# Design review: a nanobody against a bacterial GTP-binding protein

The target is a bacterial GTP-binding protein, possibly a single domain of it.

Target sequence: MTLEKHDLVHEFPEYRERIHTLKTQDAHFARLFAEYHELDHEIRRVEQELETPSDAVVEQLKQRRVRLKDELYRLLQAA

Starting nanobody, numbered sequentially along the chain: QVQLQESGGGLVQAGGSLRLSCAVSGITEPITFEYWYRQAPGKQRELVAIILINDDALYADSAKGRFTISRDNTKNTVYLQMDNLKPEDTAVYYCNATTREGSYWGQGTQVTVSS

Structure prediction before any mutation:
């Protein structure tokens, strides 16, 4: 089974250039961007390691990923 | 070379406590996530606890209220304090840590809880 990747550029293709700009020029955005992608990668890795798809810890990680994505989106809109 | 070494396992009676340690050495990049997993014979491996880079902790339902994950950043060591142990906690406990370069596992430490 292919686990879905939540890459920010693919989520918000209309902001591709702005993402690259903010990632290099805004330390706050860069930290959140890195945290989001590291968390997304780890969720996919952990789900591949587990046989229990509704694990409560994984669900907590996914909720954190949603919160990071929402904040990154707000920053992209305001730029 | 990155190495993880678990310690602190052993035989304990139900209701007792154990403190597991995971010492990490050979790290050349920051650790982003650290985990405790466990696996009992004949059962699937399960995630017990995670500690995040900001020291937020998340727990499986089976561990909440009884287990506490913590970290000493000066020693690159993660701990799992296990209280009120039950026979169903019997398993090999594994430490897992991740960096941008990869994911690293210890060899595991046996925890046996007798009634």

All structures and changes in binding here come from prediction, not from measurement.

## CDR2 and the flanking loops

Round 1, Leu52→Ile + Tyr59→Asp + Asn96→Arg, is predicted to weaken binding. In the starting design, Leu52 in CDR2 rests against the target's Arg64, the backbone of Tyr59 hydrogen-bonds to target Gln60, and Asn96 in CDR3 hydrogen-bonds to target Arg45. The variant cannot be placed reliably on the target, so its contacts are unknown. Putting one arginine beside another may cause repulsion, but the three mutations cannot be separated. The starting design remains the running best.

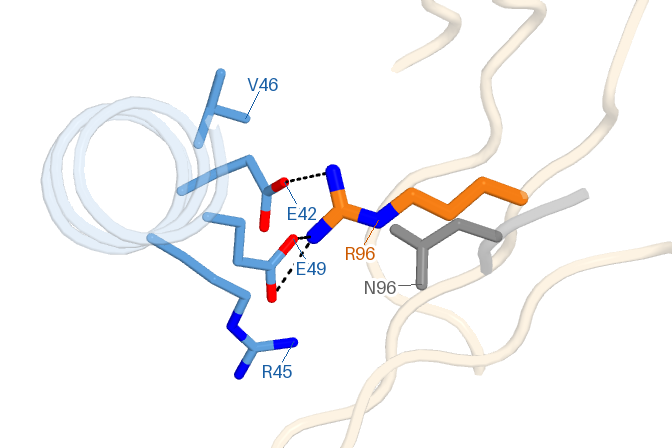
Asn96→Arg near target Glu42, Arg45, Val46 and Glu49, with the old side chain gray, the new one orange and target residues blue. Each close-up shows one of several predicted models, with close polar atoms joined by dashes; some don't hold up in repeat predictions, and the text doesn't count them.

In round 2, Thr32→Trp + Leu58→Ala is predicted to be beneficial. Thr32 in CDR1 only grazes the target's Glu38, whereas tryptophan spreads across Ala34, Glu35 and Glu38. In CDR2, Leu58 lies against target Gln60 and Leu61, and the smaller alanine meets Val57 and Gln60. The binder's Tyr35 gains a hydrogen bond to target Arg45, while its Ile50 loses target Val57. The broad ring probably covers more helix surface, and alanine may allow a closer approach. Both mutations are carried forward.

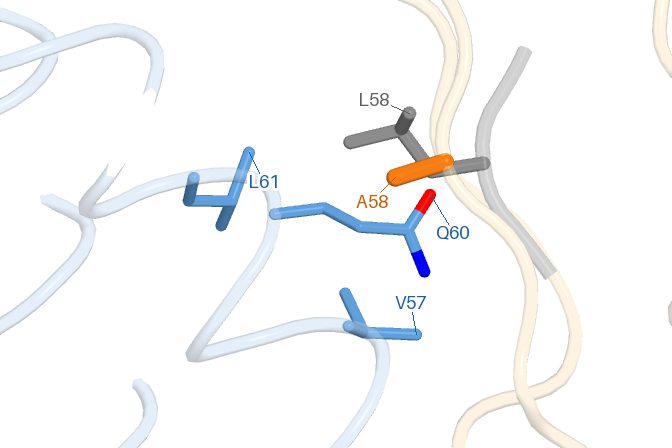
Leu58→Ala beside target Val57, Gln60 and Leu61.

Round 3 tries Ala58→Ile + Arg100→Phe, which is predicted to be strongly deleterious. No dependable binding mode emerges. Isoleucine adds branched bulk where alanine fits against target Val57 and Gln60, and phenylalanine cannot keep the salt bridge from Arg100 in CDR3 to target Glu38. Crowding, the lost charge or both could be responsible.

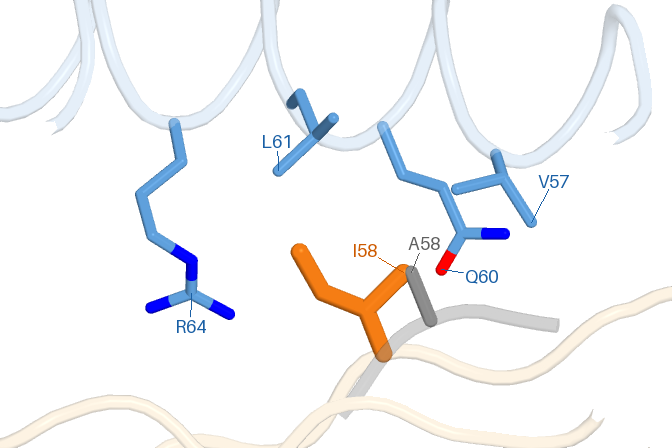
Ala58→Ile with target Val57, Gln60, Leu61 and Arg64.

## The face around target Glu38 and Glu42

Trp32→Ala + Tyr35→Leu + Thr98→Ile, in round 4, is predicted to be very harmful. Alanine removes the ring covering target Ala34, Glu35 and Glu38. Leucine cannot reproduce the hydrogen bonds from Tyr35 in CDR1 to target Glu42 and Arg45, and isoleucine replaces a polar CDR3 residue that just reaches Glu42. The variant's placement is uncertain, but greasy side chains seem a poor match for this charged patch.

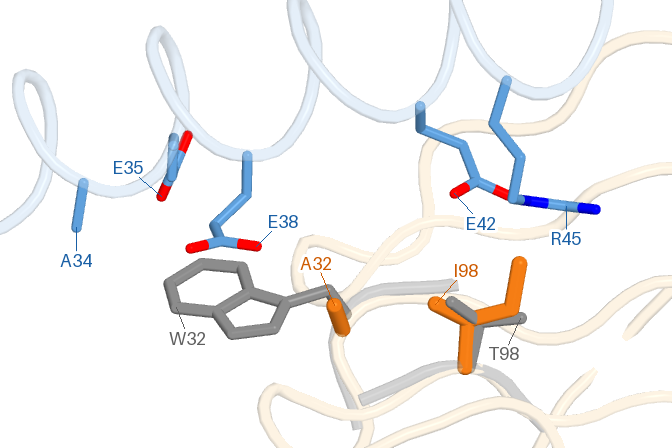
Trp32→Ala and Thr98→Ile, overlaid on the earlier pose, with target Ala34, Glu35, Glu38, Glu42 and Arg45.

Round 5 combines Phe33→Leu + Leu52→Asp + Tyr59→Trp and is predicted to weaken binding greatly. In the running best, Phe33 in CDR1 covers target Glu38, Leu39 and Glu42, Leu52 meets Arg64, and Tyr59 bonds to Gln60. Aspartate could in principle pair with Arg64, but it also removes a nonpolar surface. With no trustworthy model of the complex, the cause stays open.

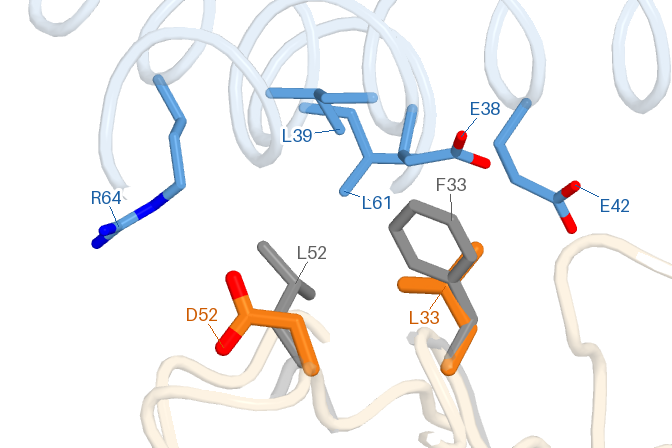
Phe33→Leu and Leu52→Asp, overlaid on the earlier pose, with target Glu38, Leu39, Glu42, Leu61 and Arg64.

For round 6, Tyr35→Asp + Tyr59→Thr, the prediction is again strongly deleterious. The nanobody finds no clear position on the target. Aspartate is probably too short to replace the hydrogen bonds of Tyr35, and it brings negative charge toward target Glu42. Tyr59 bonds through its backbone, so any cost of threonine there may be indirect.

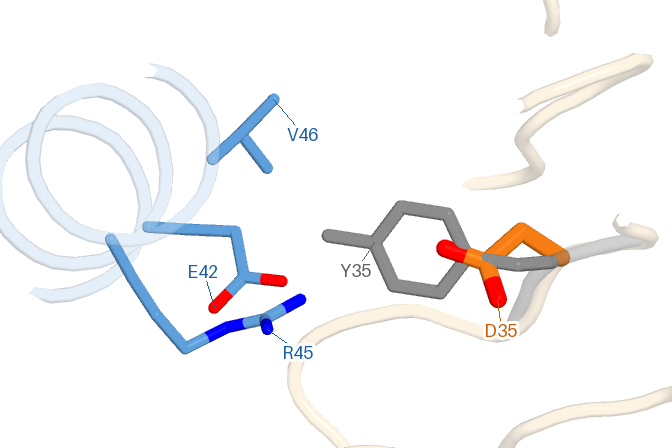
Tyr35→Asp, overlaid on the earlier pose, with target Glu42, Arg45 and Val46.

Round 7, Phe33→Tyr + Tyr35→Ala + Arg100→Gly, is predicted to be highly harmful. It adds a hydroxyl to the ring lying over target Leu39 and deletes the side chains that bond to target Glu42, Arg45 and Glu38. The resulting complex is too uncertain to read, though losing two polar anchors at once is a plausible cause.

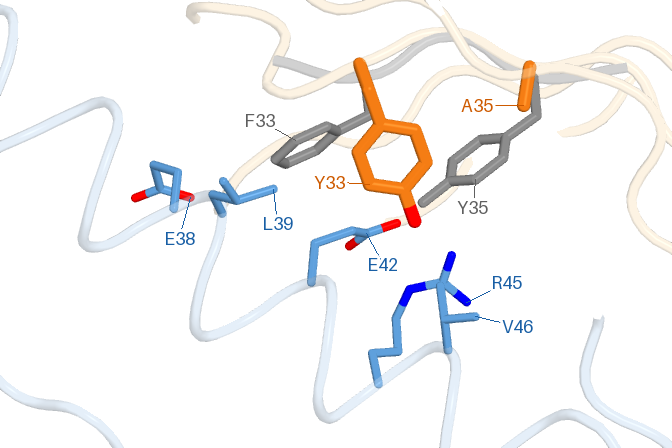
Phe33→Tyr and Tyr35→Ala, overlaid on the earlier pose, with target Glu38, Leu39, Glu42, Arg45 and Val46.

In round 8, Phe33→Leu + Tyr59→Phe + Arg100→Asn is predicted to weaken binding sharply. Tyr35 is intact, yet the placement is still unreliable. Leucine offers less surface than Phe33 to target Glu38, Leu39 and Glu42, while Tyr59 loses only its hydroxyl. Neutral asparagine cannot form a salt bridge with target Glu38, a loss shared with rounds 3 and 7.

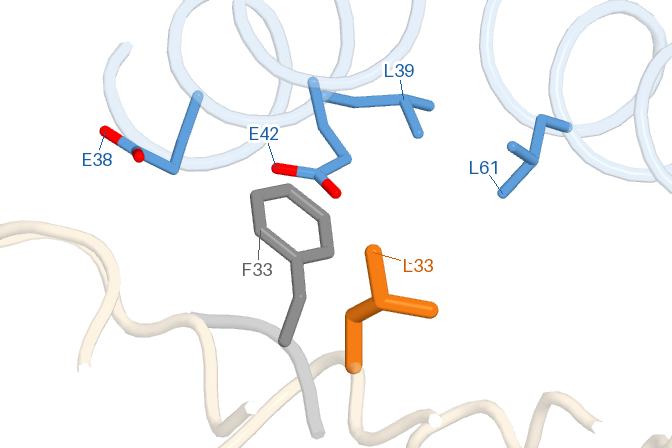
Phe33→Leu among target Glu38, Leu39, Glu42 and Leu61.

## CDR1 and the CDR2 edge near target Arg64

Round 9 pairs Phe33→Leu + Asp56→Trp, and is predicted to be deleterious. Leu33 keeps only target Glu42, giving up Glu38 and Leu39. In CDR2, Trp56 lies across target Gln60, Leu61 and Arg64, but the aspartate's salt bridge to Arg64 is gone. The binder's Trp32 leaves target Ala34, Glu35 and Glu38 for His41, and its Tyr37 and Thr98 pick up target Leu50 and Arg45, respectively. The new contacts apparently do not repay those lost, and the running best is still the round 2 design.

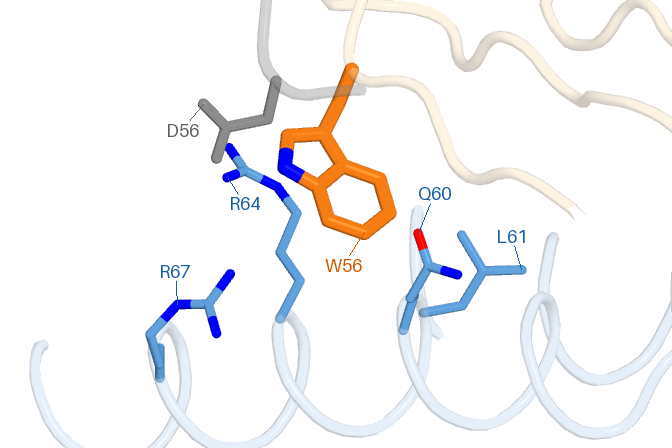
Asp56→Trp beside target Gln60, Leu61, Arg64 and Arg67.

Trp32→Thr + Asp56→Val + Ala57→Ile, tested in round 10, is predicted to be very harmful. Threonine restores the small starting residue at position 32, valine drops the salt bridge to target Arg64, and isoleucine enlarges a CDR2 residue that only skims target Gln60. No convincing arrangement results. Losing the tryptophan's coverage may contribute, but cannot be the whole story, since the starting design docks with Thr32.

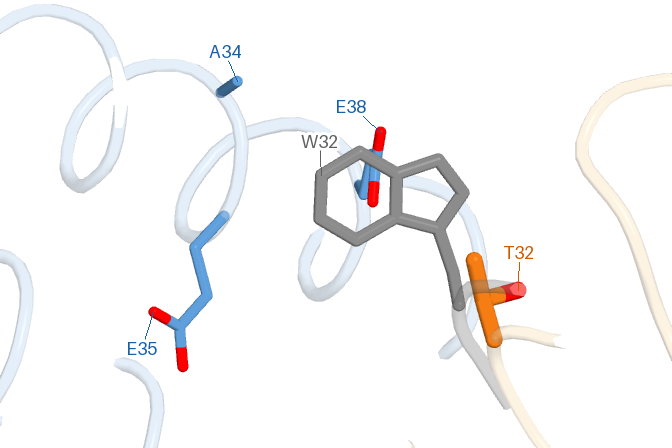
Trp32→Thr near target Ala34, Glu35 and Glu38.

Round 11, Trp32→Arg + Tyr35→Thr, is predicted to weaken binding severely. Arginine might seem suited to target Glu35 and Glu38, but it replaces a rigid ring with a flexible chain. Threonine probably cannot reach target Glu42 and Arg45 as tyrosine does. The model settles on no position, so a new salt bridge cannot be assessed.

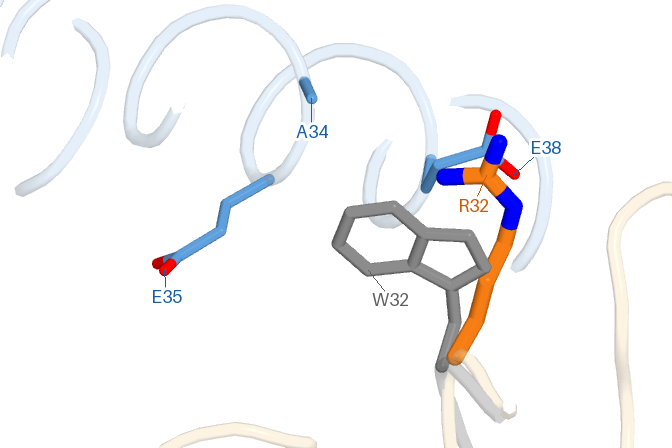
Trp32→Arg, overlaid on the earlier pose, with target Ala34, Glu35 and Glu38.

In round 12, Tyr35→Asn + Leu52→Thr + Asn54→Gly is predicted to be strongly deleterious. Asparagine at 35 can hydrogen-bond but lacks tyrosine's length and ring. Thr52 offers less nonpolar surface to target Arg64, and glycine replaces a CDR2 residue that brushes target Glu35 and Arg64. As with every Tyr35 replacement so far, the complex is poorly defined, which suggests the tyrosine matters, although it is never changed alone.

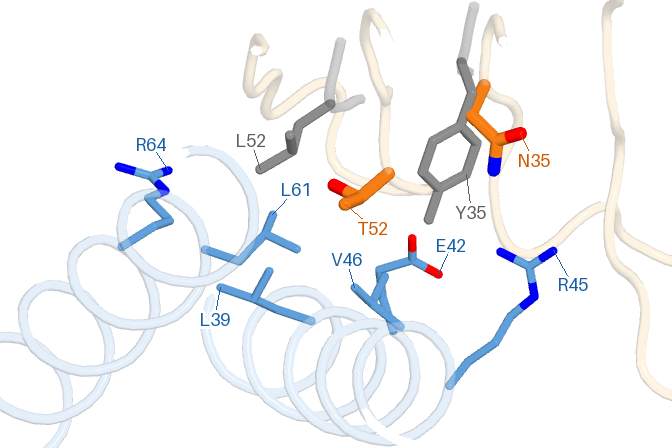
Tyr35→Asn and Leu52→Thr with target Leu39, Glu42, Arg45, Val46, Leu61 and Arg64.

Round 13, Leu52→Met + Asn54→Thr + Thr98→Ser, is predicted to strengthen binding. Methionine keeps the contact with target Arg64 and extends to Leu61. Thr54 turns a glancing contact into a hydrogen bond with Arg64, and Ser98 does the same with target Glu42, although Tyr35 loses its bond to target Arg45. A flexible nonpolar chain and two small hydroxyls may simply fit better here. The credit belongs to the set, which becomes the running best.

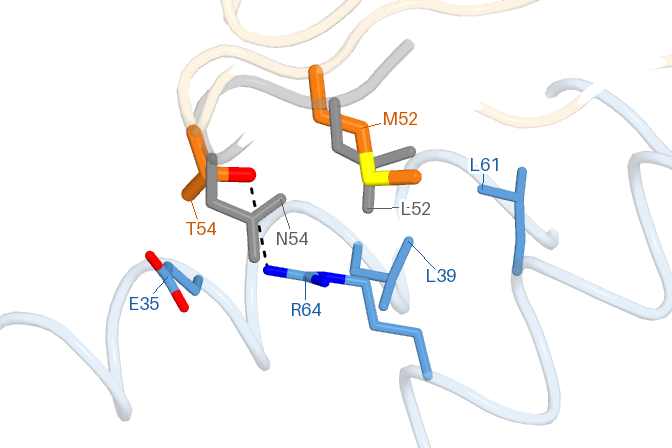
Leu52→Met and Asn54→Thr with target Glu35, Leu39, Leu61 and Arg64.

Phe33→Ala + Ile53→Arg + Asp56→Ile, in round 14, is predicted to be helpful. Ile53 in CDR2 has no lasting contact, whereas arginine forms a salt bridge with target Glu38. Ala33 touches only target Glu42, and Met52 now reaches Glu38, perhaps using room left by the phenylalanine. Ile56 stays against target Arg64 without the salt bridge. Trp32 trades target Ala34 and Glu35 for His41, framework Leu47 gains target Val46, and Tyr35 no longer rests on Glu42.

Round 9 also shrinks Phe33 and removes Asp56, so the different outcome may reflect the new arginine, the particular replacements or the round 13 background. All three mutations join the running best.

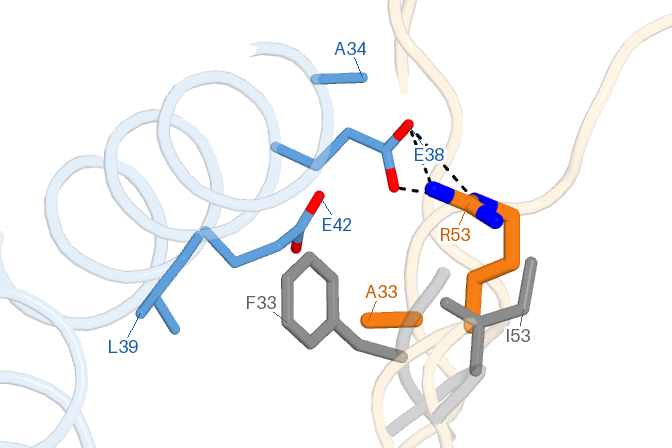
Phe33→Ala and Ile53→Arg with target Ala34, Glu38, Leu39 and Glu42.

## CDR3 near target Arg45, and the interface rim

Round 15 tries Ile56→Tyr + Ala58→Leu + Ser103→Thr and is predicted to be harmful. Tyr56 meets target Arg64 just as isoleucine does. Leu58 keeps target Gln60 and Leu61 but loses the Val57 contact that alanine makes. In CDR3, Thr103 sits more firmly against target Arg45, and the binder's Trp105 gains target Glu49. However, Tyr59 loses its backbone bond to target Gln60 and Leu47 loses target Val46, suggesting that the added bulk holds CDR2 away from the helix.

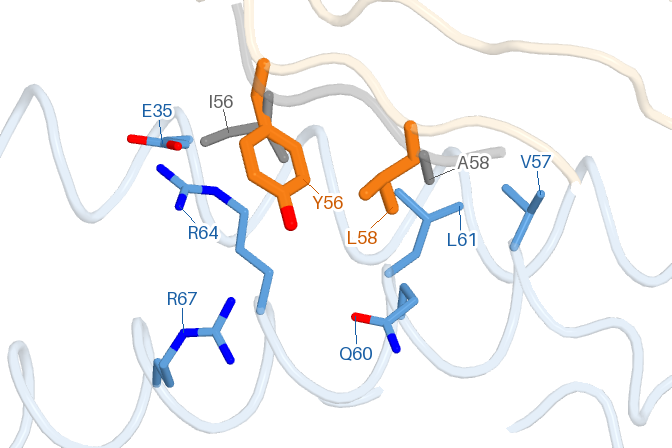
Ala58→Leu and Ile56→Tyr with target Glu35, Val57, Gln60, Leu61, Arg64 and Arg67.

In round 16, Trp32→Ile + Gly102→Asp is predicted to weaken binding. Tryptophan covers target His37, Glu38 and His41, while isoleucine reaches only Glu38 and Glu42. Gly102 in CDR3 hydrogen-bonds to target Arg45 through its backbone, and aspartate hardly meets that arginine despite its opposite charge. Glycine may permit a loop shape that the bond requires.

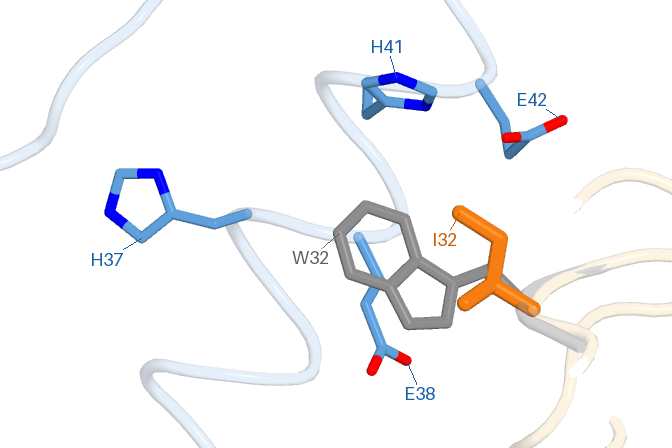
Trp32→Ile with target His37, Glu38, His41 and Glu42.

Round 17, Ser98→Thr + Arg100→Tyr + Ser103→Arg, is predicted to be strongly deleterious. Ser98 hydrogen-bonds to target Glu42 and Arg45, but threonine merely leans on Arg45. Tyr100 rests on target His41 without the backbone bond that Arg100 makes there. Arg103 turns a faint contact with target Arg45 into a salt bridge with Glu49, yet Gly102 loses its bond to Arg45 and Leu47 loses target Val46. One new ion pair seems a poor exchange for CDR3's hydrogen-bond network.

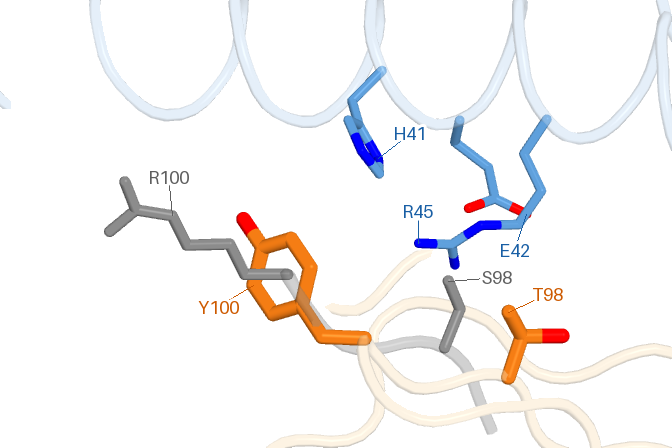
Ser98→Thr and Arg100→Tyr with target His41, Glu42 and Arg45.

## The resulting interface

The best design overall comes from round 14 and carries the mutations of rounds 2, 13 and 14. It is predicted to bind far better than the starting nanobody, with a confidently modelled interface.

Final sequence: QVQLQESGGGLVQAGGSLRLSCAVSGITEPIWAEYWYRQAPGKQRELVAIIMRTDIAAYADSAKGRFTISRDNTKNTVYLQMDNLKPEDTAVYYCNASTREGSYWGQGTQVTVSS

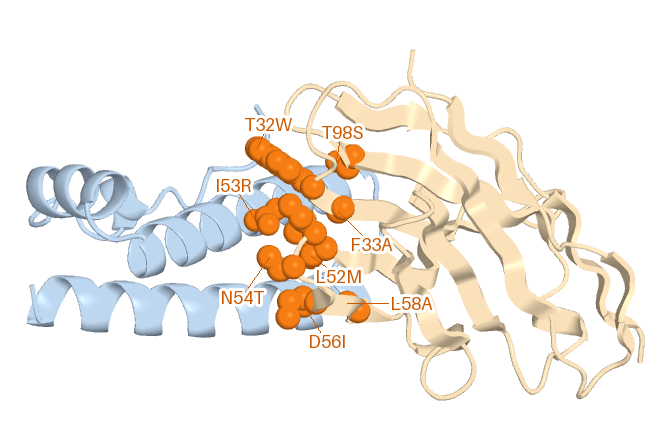
The whole final complex, with the target pale blue, the binder pale orange and side chains that differ from the start as orange spheres.

## What this target wants

Because mutations always come in groups, these preferences are inferences. On the target helix running from Glu35 to Glu49, the predictions favor a broad aromatic at binder position 32, over His37, Glu38 and His41, and a positive charge at 53 for Glu38. They also favor keeping Tyr35 bonded to target Glu42 and framework Tyr37 bonded to Glu49. Position 33 can be small alongside Arg53 and a flexible Met52, which in the final model lies against target Glu38, Leu39 and Glu42, with Thr54 against Glu35.

In CDR3, they favor a small hydroxyl at 98 for target Glu42 and Arg45, and a loop that preserves the backbone bonds from Thr99 and Gly102 to Arg45 and from Arg100 to His41.

Toward target Val57, Gln60, Leu61 and Arg64, they favor modest nonpolar side chains: Leu47, Ile50, Ile56 and especially a small residue at 58, with Tyr59 keeping its backbone bond to Gln60.

The predictions argue against replacing Trp32, Tyr35, Tyr59 or Arg100, against aromatics at 56 or bulk at 58, and against adding a charge to CDR3 at the expense of its hydrogen bonds.